Mutations in a minibinder against glycine cleavage system H protein

The target was the glycine cleavage system H protein from a Planctomycetota bacterium.

Target sequence: MTQHYLPTHEWARQDGATVTIGLSAFAAGEVGEVIHVQLPDVGTKVARGKACAEIESVKSVNDYYSPVDGEVVEVNEAVKANPELLNSDPAGKGWFVKVKPTSAKPLDGLMNEADYQKQIRK

Starting binder sequence: SDFLEKLSPEERERVLDELLPIVRKIKENRRRHREIRERAKREGTEAGRERAREAKREVQELYDIVQERLEPYRKDPELYERILRALQ

Structure prediction before any mutation:
Amino acid sequence: MTQHYLPTHEWARQDGATVTIGLSAFAAGEVGEVIHVQLPDVGTKVARGKACAEIESVKSVNDYYSPVDGEVVEVNEAVKANPELLNSDPAGKGWFVKVKPTSAKPLDGLMNEADYQKQIRK
Amino acid sequence: SDFLEKLSPEERERVLDELLPIVRKIKENRRRHREIRERAKREGTEAGRERAREAKREVQELYDIVQERLEPYRKDPELYERILRALQ
């Protein structure tokens, strides 16, 4: 399963009928030690490019923008309880929510891994 | 400029005395912002969302003040680490 990205560093990965979303390892490193993650509740409608969560670190408070359109169907309670998971395992255990998409092609228009890696290298 | 080296213990404590009240205000305002955001979600109003955005800007402004004050001491890891630990 490959991840796709917004330019603002949010990732999405389709897993069957749902899309899992989170924050990239690059951005997790840039924000510093994460102390709180505010995630939307199950049933929340999300839209690509609209703020749906917040990440608080020792350095700043950052908006998190949904990479996809849909409805939240699962929330990662582990990352809410242990925000450090976002720093240690952002692409794995640090996932944010699972979304039931409203589009048949929910990842269309996002950056693939190769294009994202080019962006963050420069 | 390039003479910004590690501070003496006394100089470090003076900078800490200046910054720690601001750090405490950051922590208070982070909590307040979270409460305002949660209220805004329950209300579902634009006025509530505007209050949440304003509270967030206030927190970010305080972070910016601390970062600017720390900039001359980038090569003093103890000062920087003490401030980051206080922000946790």
């Amino acid at each position: 399963m490959t991840q796709h990205y917004l330019p603002t560093h949010e990732w999405a990965r389709q897993d069957g009928a749902t899309v899992t979303i989170g924050l990239s390892a690059f951005a997790a490193g840039e924000v510093g030690e994460v102390i709180h993650v505010q995630l939307p509740d199950v049933g929340t409608k999300v839209a690509r490019g609209k703020a749906c969560a917040e990440i608080e670190s020792v350095k700043s408070v950052n908006d998190y923008y949904s990479p996809v359109d849909g409805e939240v169907v699962e929330v990662n309670e582990a990352v809410k309880a242990n925000p450090e998971l976002l720093n240690s395992d952002p692409a794995g255990k640090g996932w944010f929510v699972k979304v039931k998409p409203t589009s048949a092609k929910p990842l269309d228009g996002l950056m693939n891994e190769a294009d994202y890696q080019k962006q963050i290298r420069k | 400029s390039d003479f910004l080296e590690k501070l003496s213990p006394e100089e470090r404590e003076r900078v800490l005395d200046e910054l720690l009240p601001i750090v405490r205000k950051i922590k208070e305002n982070r909590r307040r912002h979270r409460e305002i955001r949660e209220r805004a979600k329950r209300e579902g109003t634009e006025a509530g969302r505007e209050r949440a955005r304003e509270a967030k800007r206030e927190v970010q402004e305080l972070y910016d003040i601390v970062q600017e004050r720390l900039e001359p001491y980038r090569k003093d890891p103890e000062l920087y680490e003490r401030i980051l630990r206080a922000l946790q």

Every structure and binding effect described here was predicted by computation, not measured.

The first mutant was R31D/H33Y/R37A, in helix 1 of the starting binder, which served as the reference. R31 had no consistent target contact, H33 grazed target E54, and R37 packed against target Q38 and E54, with a hydrogen bond to the former and a salt bridge to the latter. The mutant ranked worse than the reference. It could not be placed reliably on the target. Losing the arginine's contacts was a plausible cause, but the three mutations could not be separated.

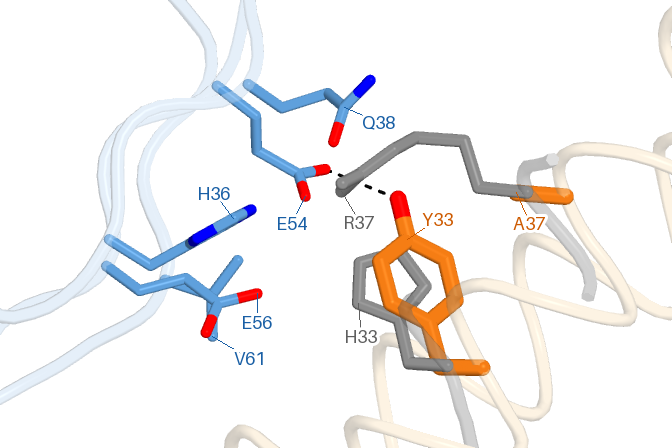
Binder mutations R37A and H33Y near target Q38 and E54, with old side chains in gray, new ones in orange and target residues in blue. Throughout, dashed lines are the polar contacts of just the one model drawn; the text goes by what most predictions agree on, which may be fewer bonds.

K56R changed a helix 2 lysine that formed salt bridges with target E54 and D63 and lay against target V61. This mutant came out far behind in the prediction, with no dependable pose. The charge was preserved, so arginine's longer reach or broader tip may have fitted poorly in this design.

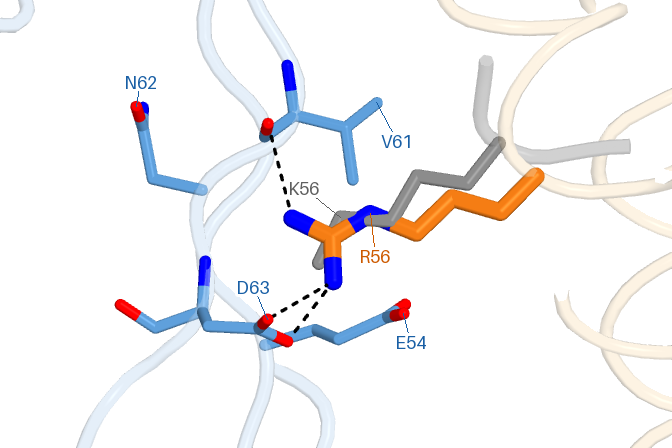
Binder mutation K56R beside target E54, V61 and D63.

Y63Q replaced a helix 2 tyrosine that hydrogen-bonded to the backbone of target S57 and rested on target V58, K59 and S60. It scored below the reference, and its position on the target was uncertain. Glutamine could still donate a hydrogen bond, but probably could not cover this turn of the target as an aromatic ring did.

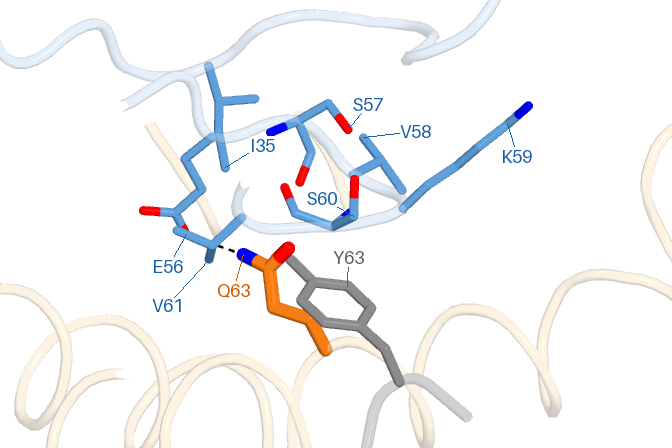
Binder mutation Y63Q with target S57, V58, K59 and S60.

R37P exchanged the helix 1 arginine that engaged target Q38 and E54. The result was a poorer predicted binder, for which no trustworthy complex emerged. Proline could not form the salt bridge and, lacking a backbone amide hydrogen, may also have disturbed the helix.

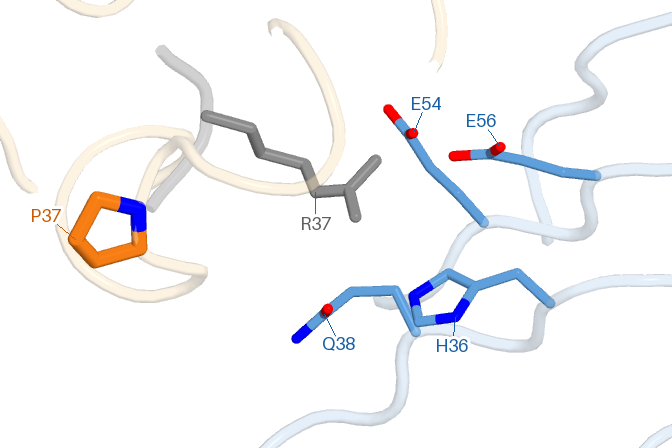
Binder mutation R37P, laid onto the reference pose, near target Q38 and E54.

R30Y put an aromatic ring in helix 1, where arginine had leaned on target I35. The mutant ranked about level with the reference and was not carried forward. The tyrosine lay against target H36 and E56 and hydrogen-bonded to target E54. Binder H33 gained packing with target E54, and binder Q67 reached target K59 and the backbone of V58. However, binder R34 lost its salt bridge to target E56, binder R37 its packing with target E54, and binder Q88 its hydrogen bond to target E33. The gains and losses apparently cancelled.

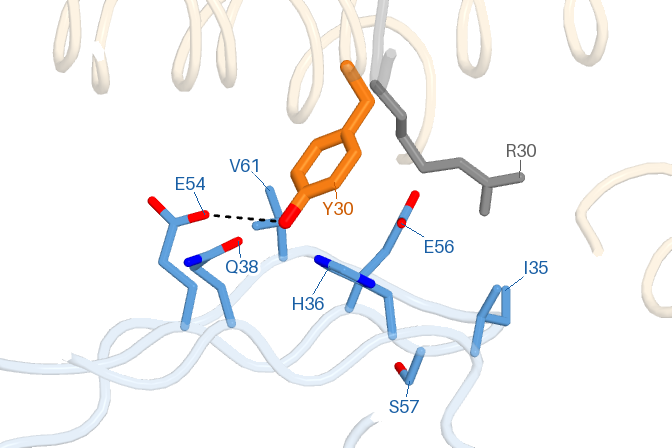
Binder mutation R30Y among target I35, H36, E54 and E56.

Y63F removed only the hydroxyl from the binder tyrosine that bonded to the backbone of target S57 and covered V58 through S60. It was inferior by the score, and its placement was unresolved. With the Y63Q result, this suggested that both the ring and its hydrogen-bonding group mattered.

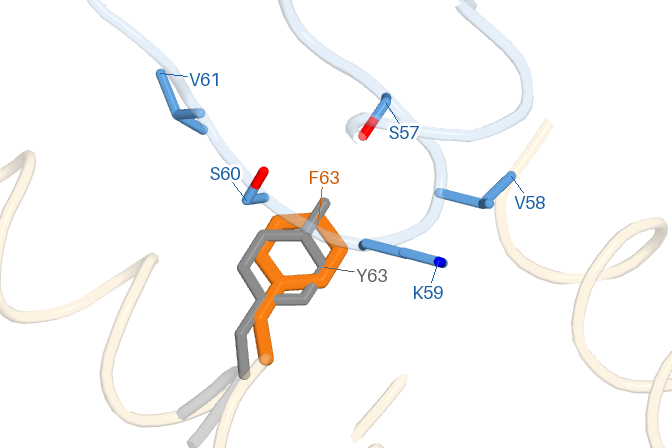
Binder mutation Y63F beside target residues S57 through V61.

Q88W changed the binder's C-terminal residue, which hydrogen-bonded to target E33. The prediction put it behind the reference and gave no reliable arrangement of the two chains. A bulky indole may have been hard to accommodate beside that acidic loop residue.

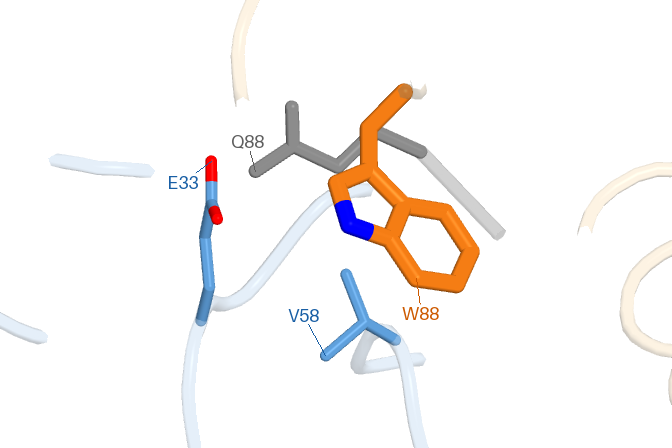
Binder mutation Q88W near target E33 and V58.

R30P substituted the helix 1 arginine that touched target I35. It ranked far worse, without a credible pose. Since tyrosine had been tolerated here, distortion of the helix by proline seemed a likelier cause than loss of the arginine.

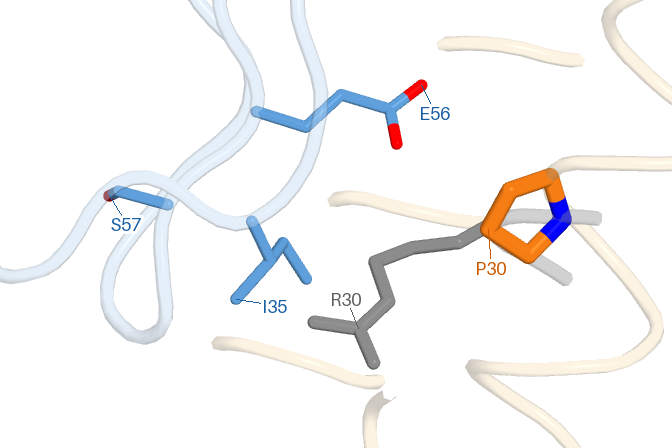
Binder mutation R30P with target I35, E56 and S57.

R30L/Y80F/L84A combined one mutation in helix 1 with two in helix 3. R30 had contacted target I35, Y80 had no regular partner, and L84 had rested on target V58. This mutant came out far ahead in the prediction and became the reference. Binder L30 lay against target E56, F80 still made no lasting contact, and A84 only brushed target E33 and V58. Leucine may have suited the hydrocarbon part of the glutamate, and alanine may have given helix 3 room to settle, but this comparison could credit no single mutation.

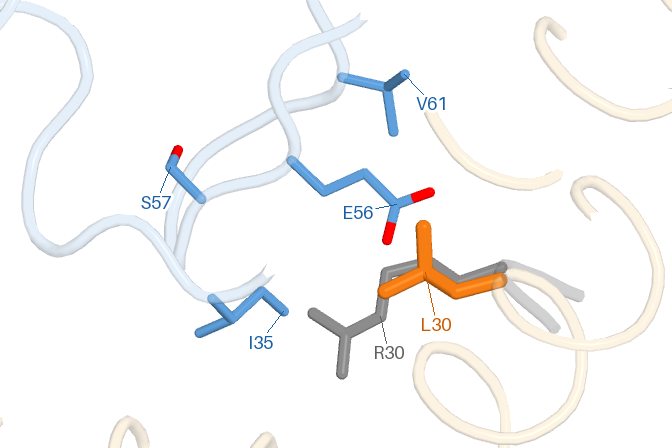
Binder mutation R30L near target I35, E56 and V61.

E81H altered a helix 3 glutamate that had no persistent contact with the target. It scored below the new reference. The histidine found no regular partner either, so the contacts did not explain the result.

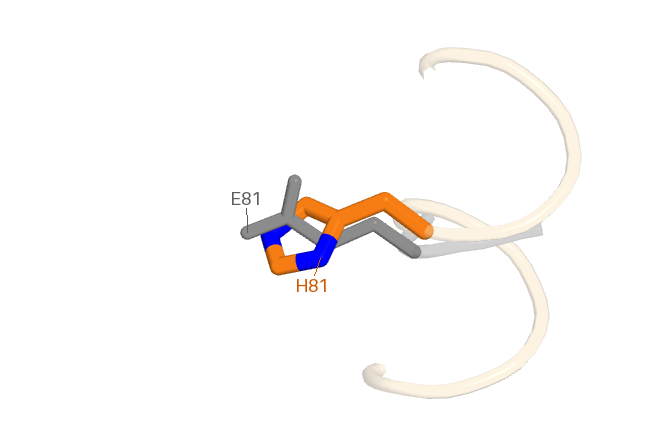
Binder mutation E81H, with the old binder laid onto the new pose and no target residue close enough to draw.

L87Q placed an amide in helix 3, where leucine packed against target V58. The mutant was a far poorer predicted binder and had no well-defined pose. A polar group was probably ill suited to covering the nonpolar valine.

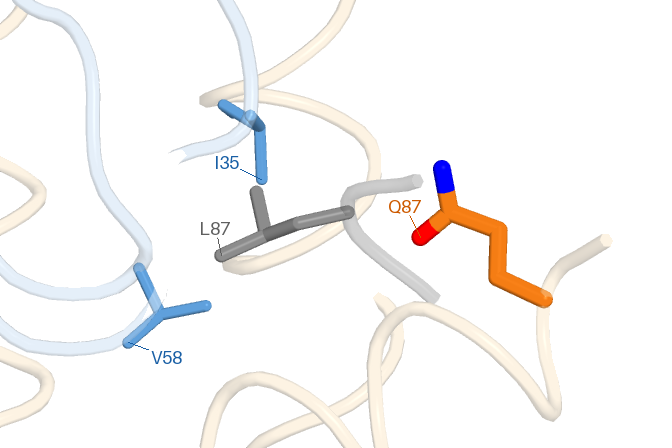
Binder mutation L87Q, laid onto the reference pose, beside target I35 and V58.

Q60V changed a helix 2 glutamine that, in the reference, touched target S60 and hydrogen-bonded to the backbone of target V61. It ranked far worse, and the complex was left uncertain. Valine's side chain could not make that bond, and its branching near the backbone is unfavorable in helices; either might have contributed.

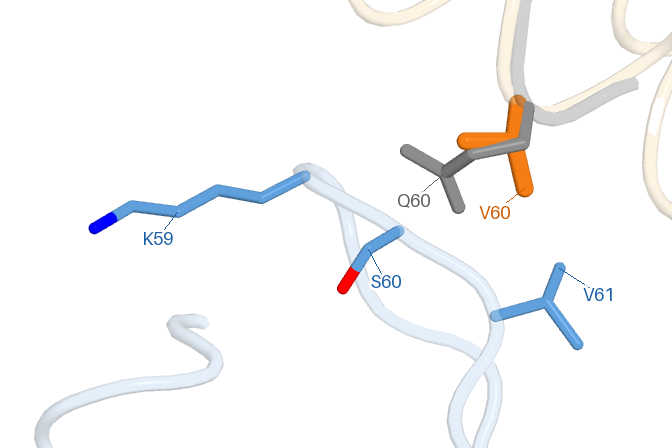
Binder mutation Q60V, laid onto the reference pose, with target K59, S60 and V61.

Y63D introduced a short acidic side chain where the binder's tyrosine spanned target S57 through S60. By the score it was far inferior, with no reliable placement. Aspartate offered neither the ring nor the hydroxyl, and its charge was probably unwelcome on an already acidic surface.

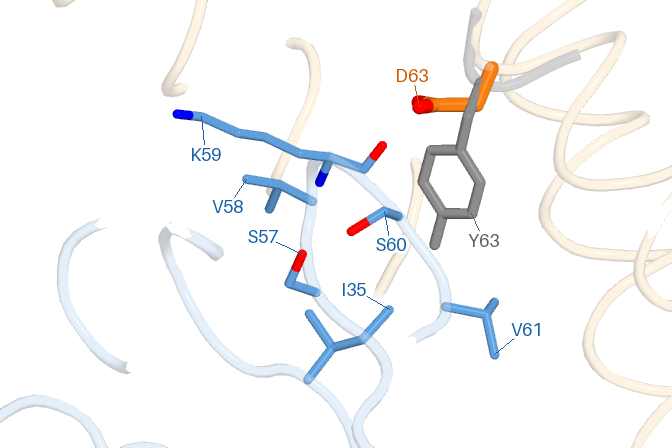
Binder mutation Y63D, laid onto the reference pose, near target S57, V58, K59 and S60.

H33Y/R37V/K56R changed three binder residues around target E54. H33 hydrogen-bonded to it, R37 formed a salt bridge with it while packing against it and target Q38, and K56 paired with it and target D63 while touching target V61. The mutant came out behind in the prediction. Binder Y33 kept the hydrogen bond and added packing with target E54, whereas V37 touched only target Q38. Binder R56 retained the lysine's contacts and added a hydrogen bond to the backbone of target V61, so arginine could be accommodated in this setting. The lost salt bridge at position 37 was a possible cause, though it was not isolated.

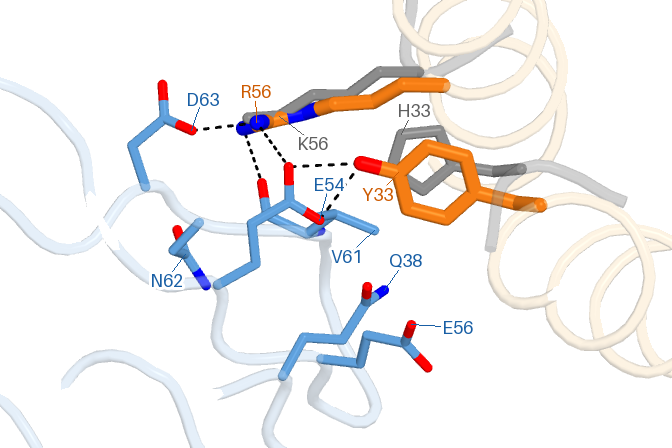
Binder mutations K56R and H33Y around target E54, V61 and D63.

L30Y replaced the helix 1 leucine lying against target E56. It scored far below the reference and could not be positioned with confidence. Tyrosine had matched arginine in the starting design, but here it displaced leucine, whose compact shape presumably fitted better.

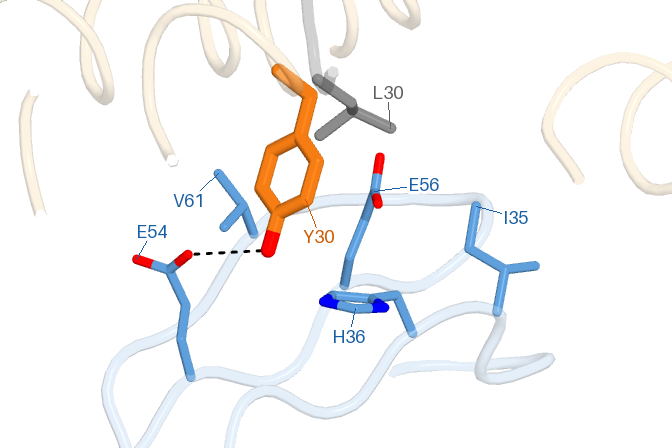
Binder mutation L30Y among target I35, H36, E54 and E56.

H33L put a nonpolar side chain in helix 1, where histidine hydrogen-bonded to target E54. The mutant ranked better and was kept as the reference. The leucine itself only grazed target V61, but binder Y63 gained packing with that valine, and binder F80 and I83 came against target V58. The benefit may have been indirect, with closer nonpolar packing outweighing the lost hydrogen bond.

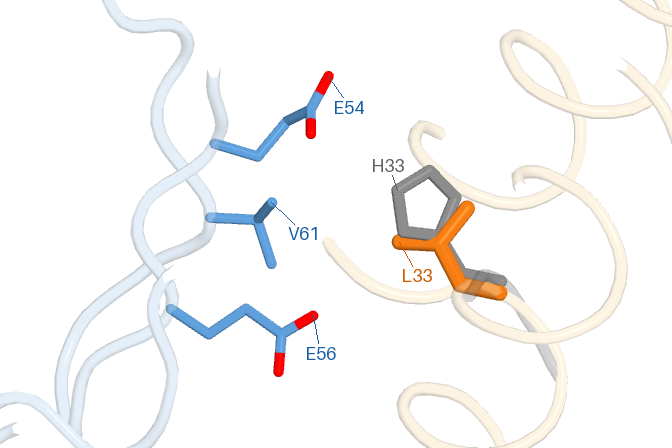
Binder mutation H33L near target E54, E56 and V61.

E81H was then made in this reference, where the helix 3 glutamate lightly touched target E33. It was superior by the score and was carried forward. The histidine hydrogen-bonded to target E33, and binder K41 gained a salt bridge with target D41. Replacing a like charge with a hydrogen-bond partner probably helped. The same mutation had scored below an earlier reference, perhaps because target E33 was then out of reach.

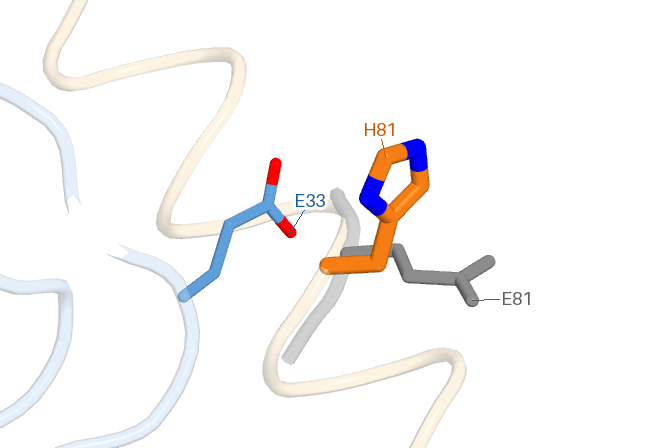
Binder mutation E81H beside target E33.

A84L restored the original helix 3 leucine, at a position where alanine now packed against target E33 and V58. The mutant came out behind in the prediction. Leucine touched the same two residues, but binder H81 lost its hydrogen bond to target E33, and binder L87 and Q88 lost contact with target I35. The larger side chain likely propped the helix away from the target.

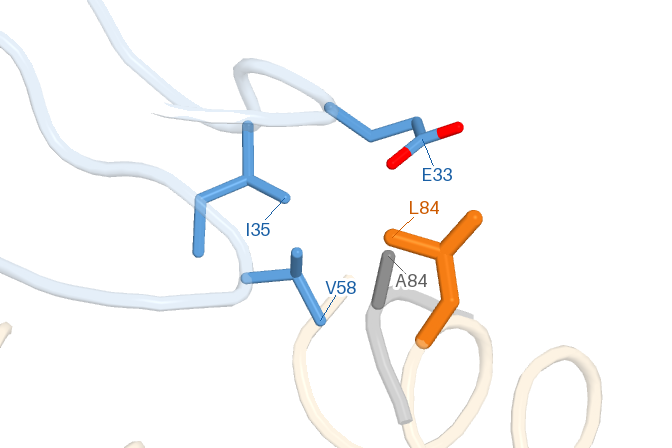
Binder mutation A84L with target E33, I35 and V58.

L30M exchanged the binder leucine on target E56 for a longer, unbranched side chain. It ranked far worse. Methionine touched both E56 and V61 on the target, so the contacts did not account for the drop, though its greater flexibility may have carried a cost.

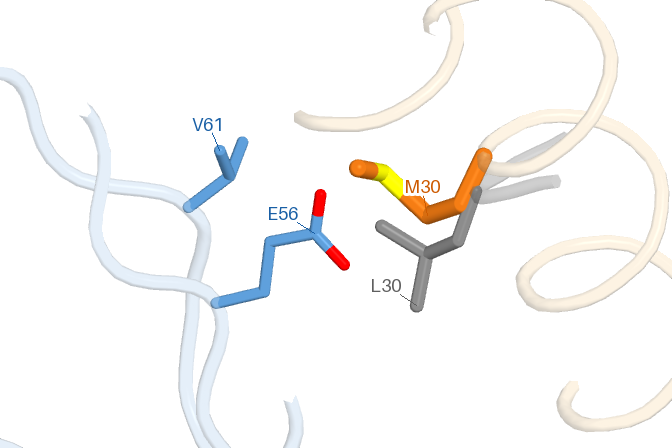
Binder mutation L30M near target E56 and V61.

The best design overall was R30L/H33L/Y80F/E81H/L84A, a far better predicted binder than the starting design, with a confidently modelled interface.

Final binder sequence: SDFLEKLSPEERERVLDELLPIVRKIKENLRRLREIRERAKREGTEAGRERAREAKREVQELYDIVQERLEPYRKDPELFHRIARALQ

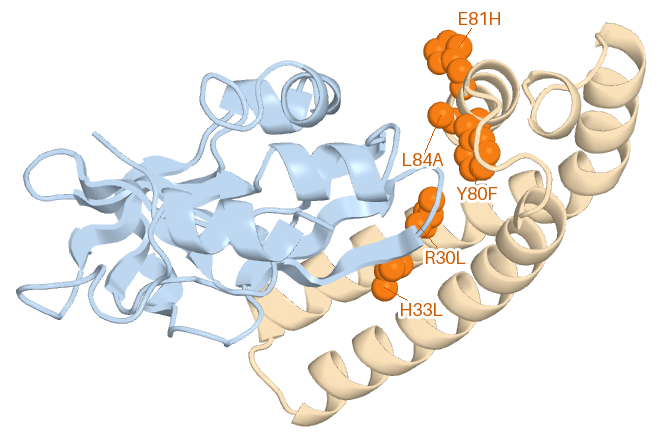
The whole final complex, with the target in pale blue, the binder in pale orange and the side chains that differ from the start as orange spheres.

The predictions favored a binder that surrounded the target's S57 to V61 turn with close packing and backbone hydrogen bonds. On helix 2, this meant Y63, with both ring and hydroxyl, and Q60, whose amide reached the backbone of target V61. On helix 3, nonpolar F80, I83, A84 and L87 enclosed target V58, with alanine preferred to leucine at 84. Histidine at binder position 81 helped only when it could reach target E33.

Along the target's acidic surface, the favored design offered positive side chains: binder R34, R37, K41 and K56 paired with target E56, E54, D41 and D63, respectively, although R34 and K41 were never mutated. Leucine was the preferred residue tried at binder positions 30 and 33. The predictions disfavored proline in helix 1, tyrosine or methionine in place of binder L30, loss of R37, arginine at 56, valine at 60, every tested replacement of Y63, glutamine at 87 and tryptophan at 88.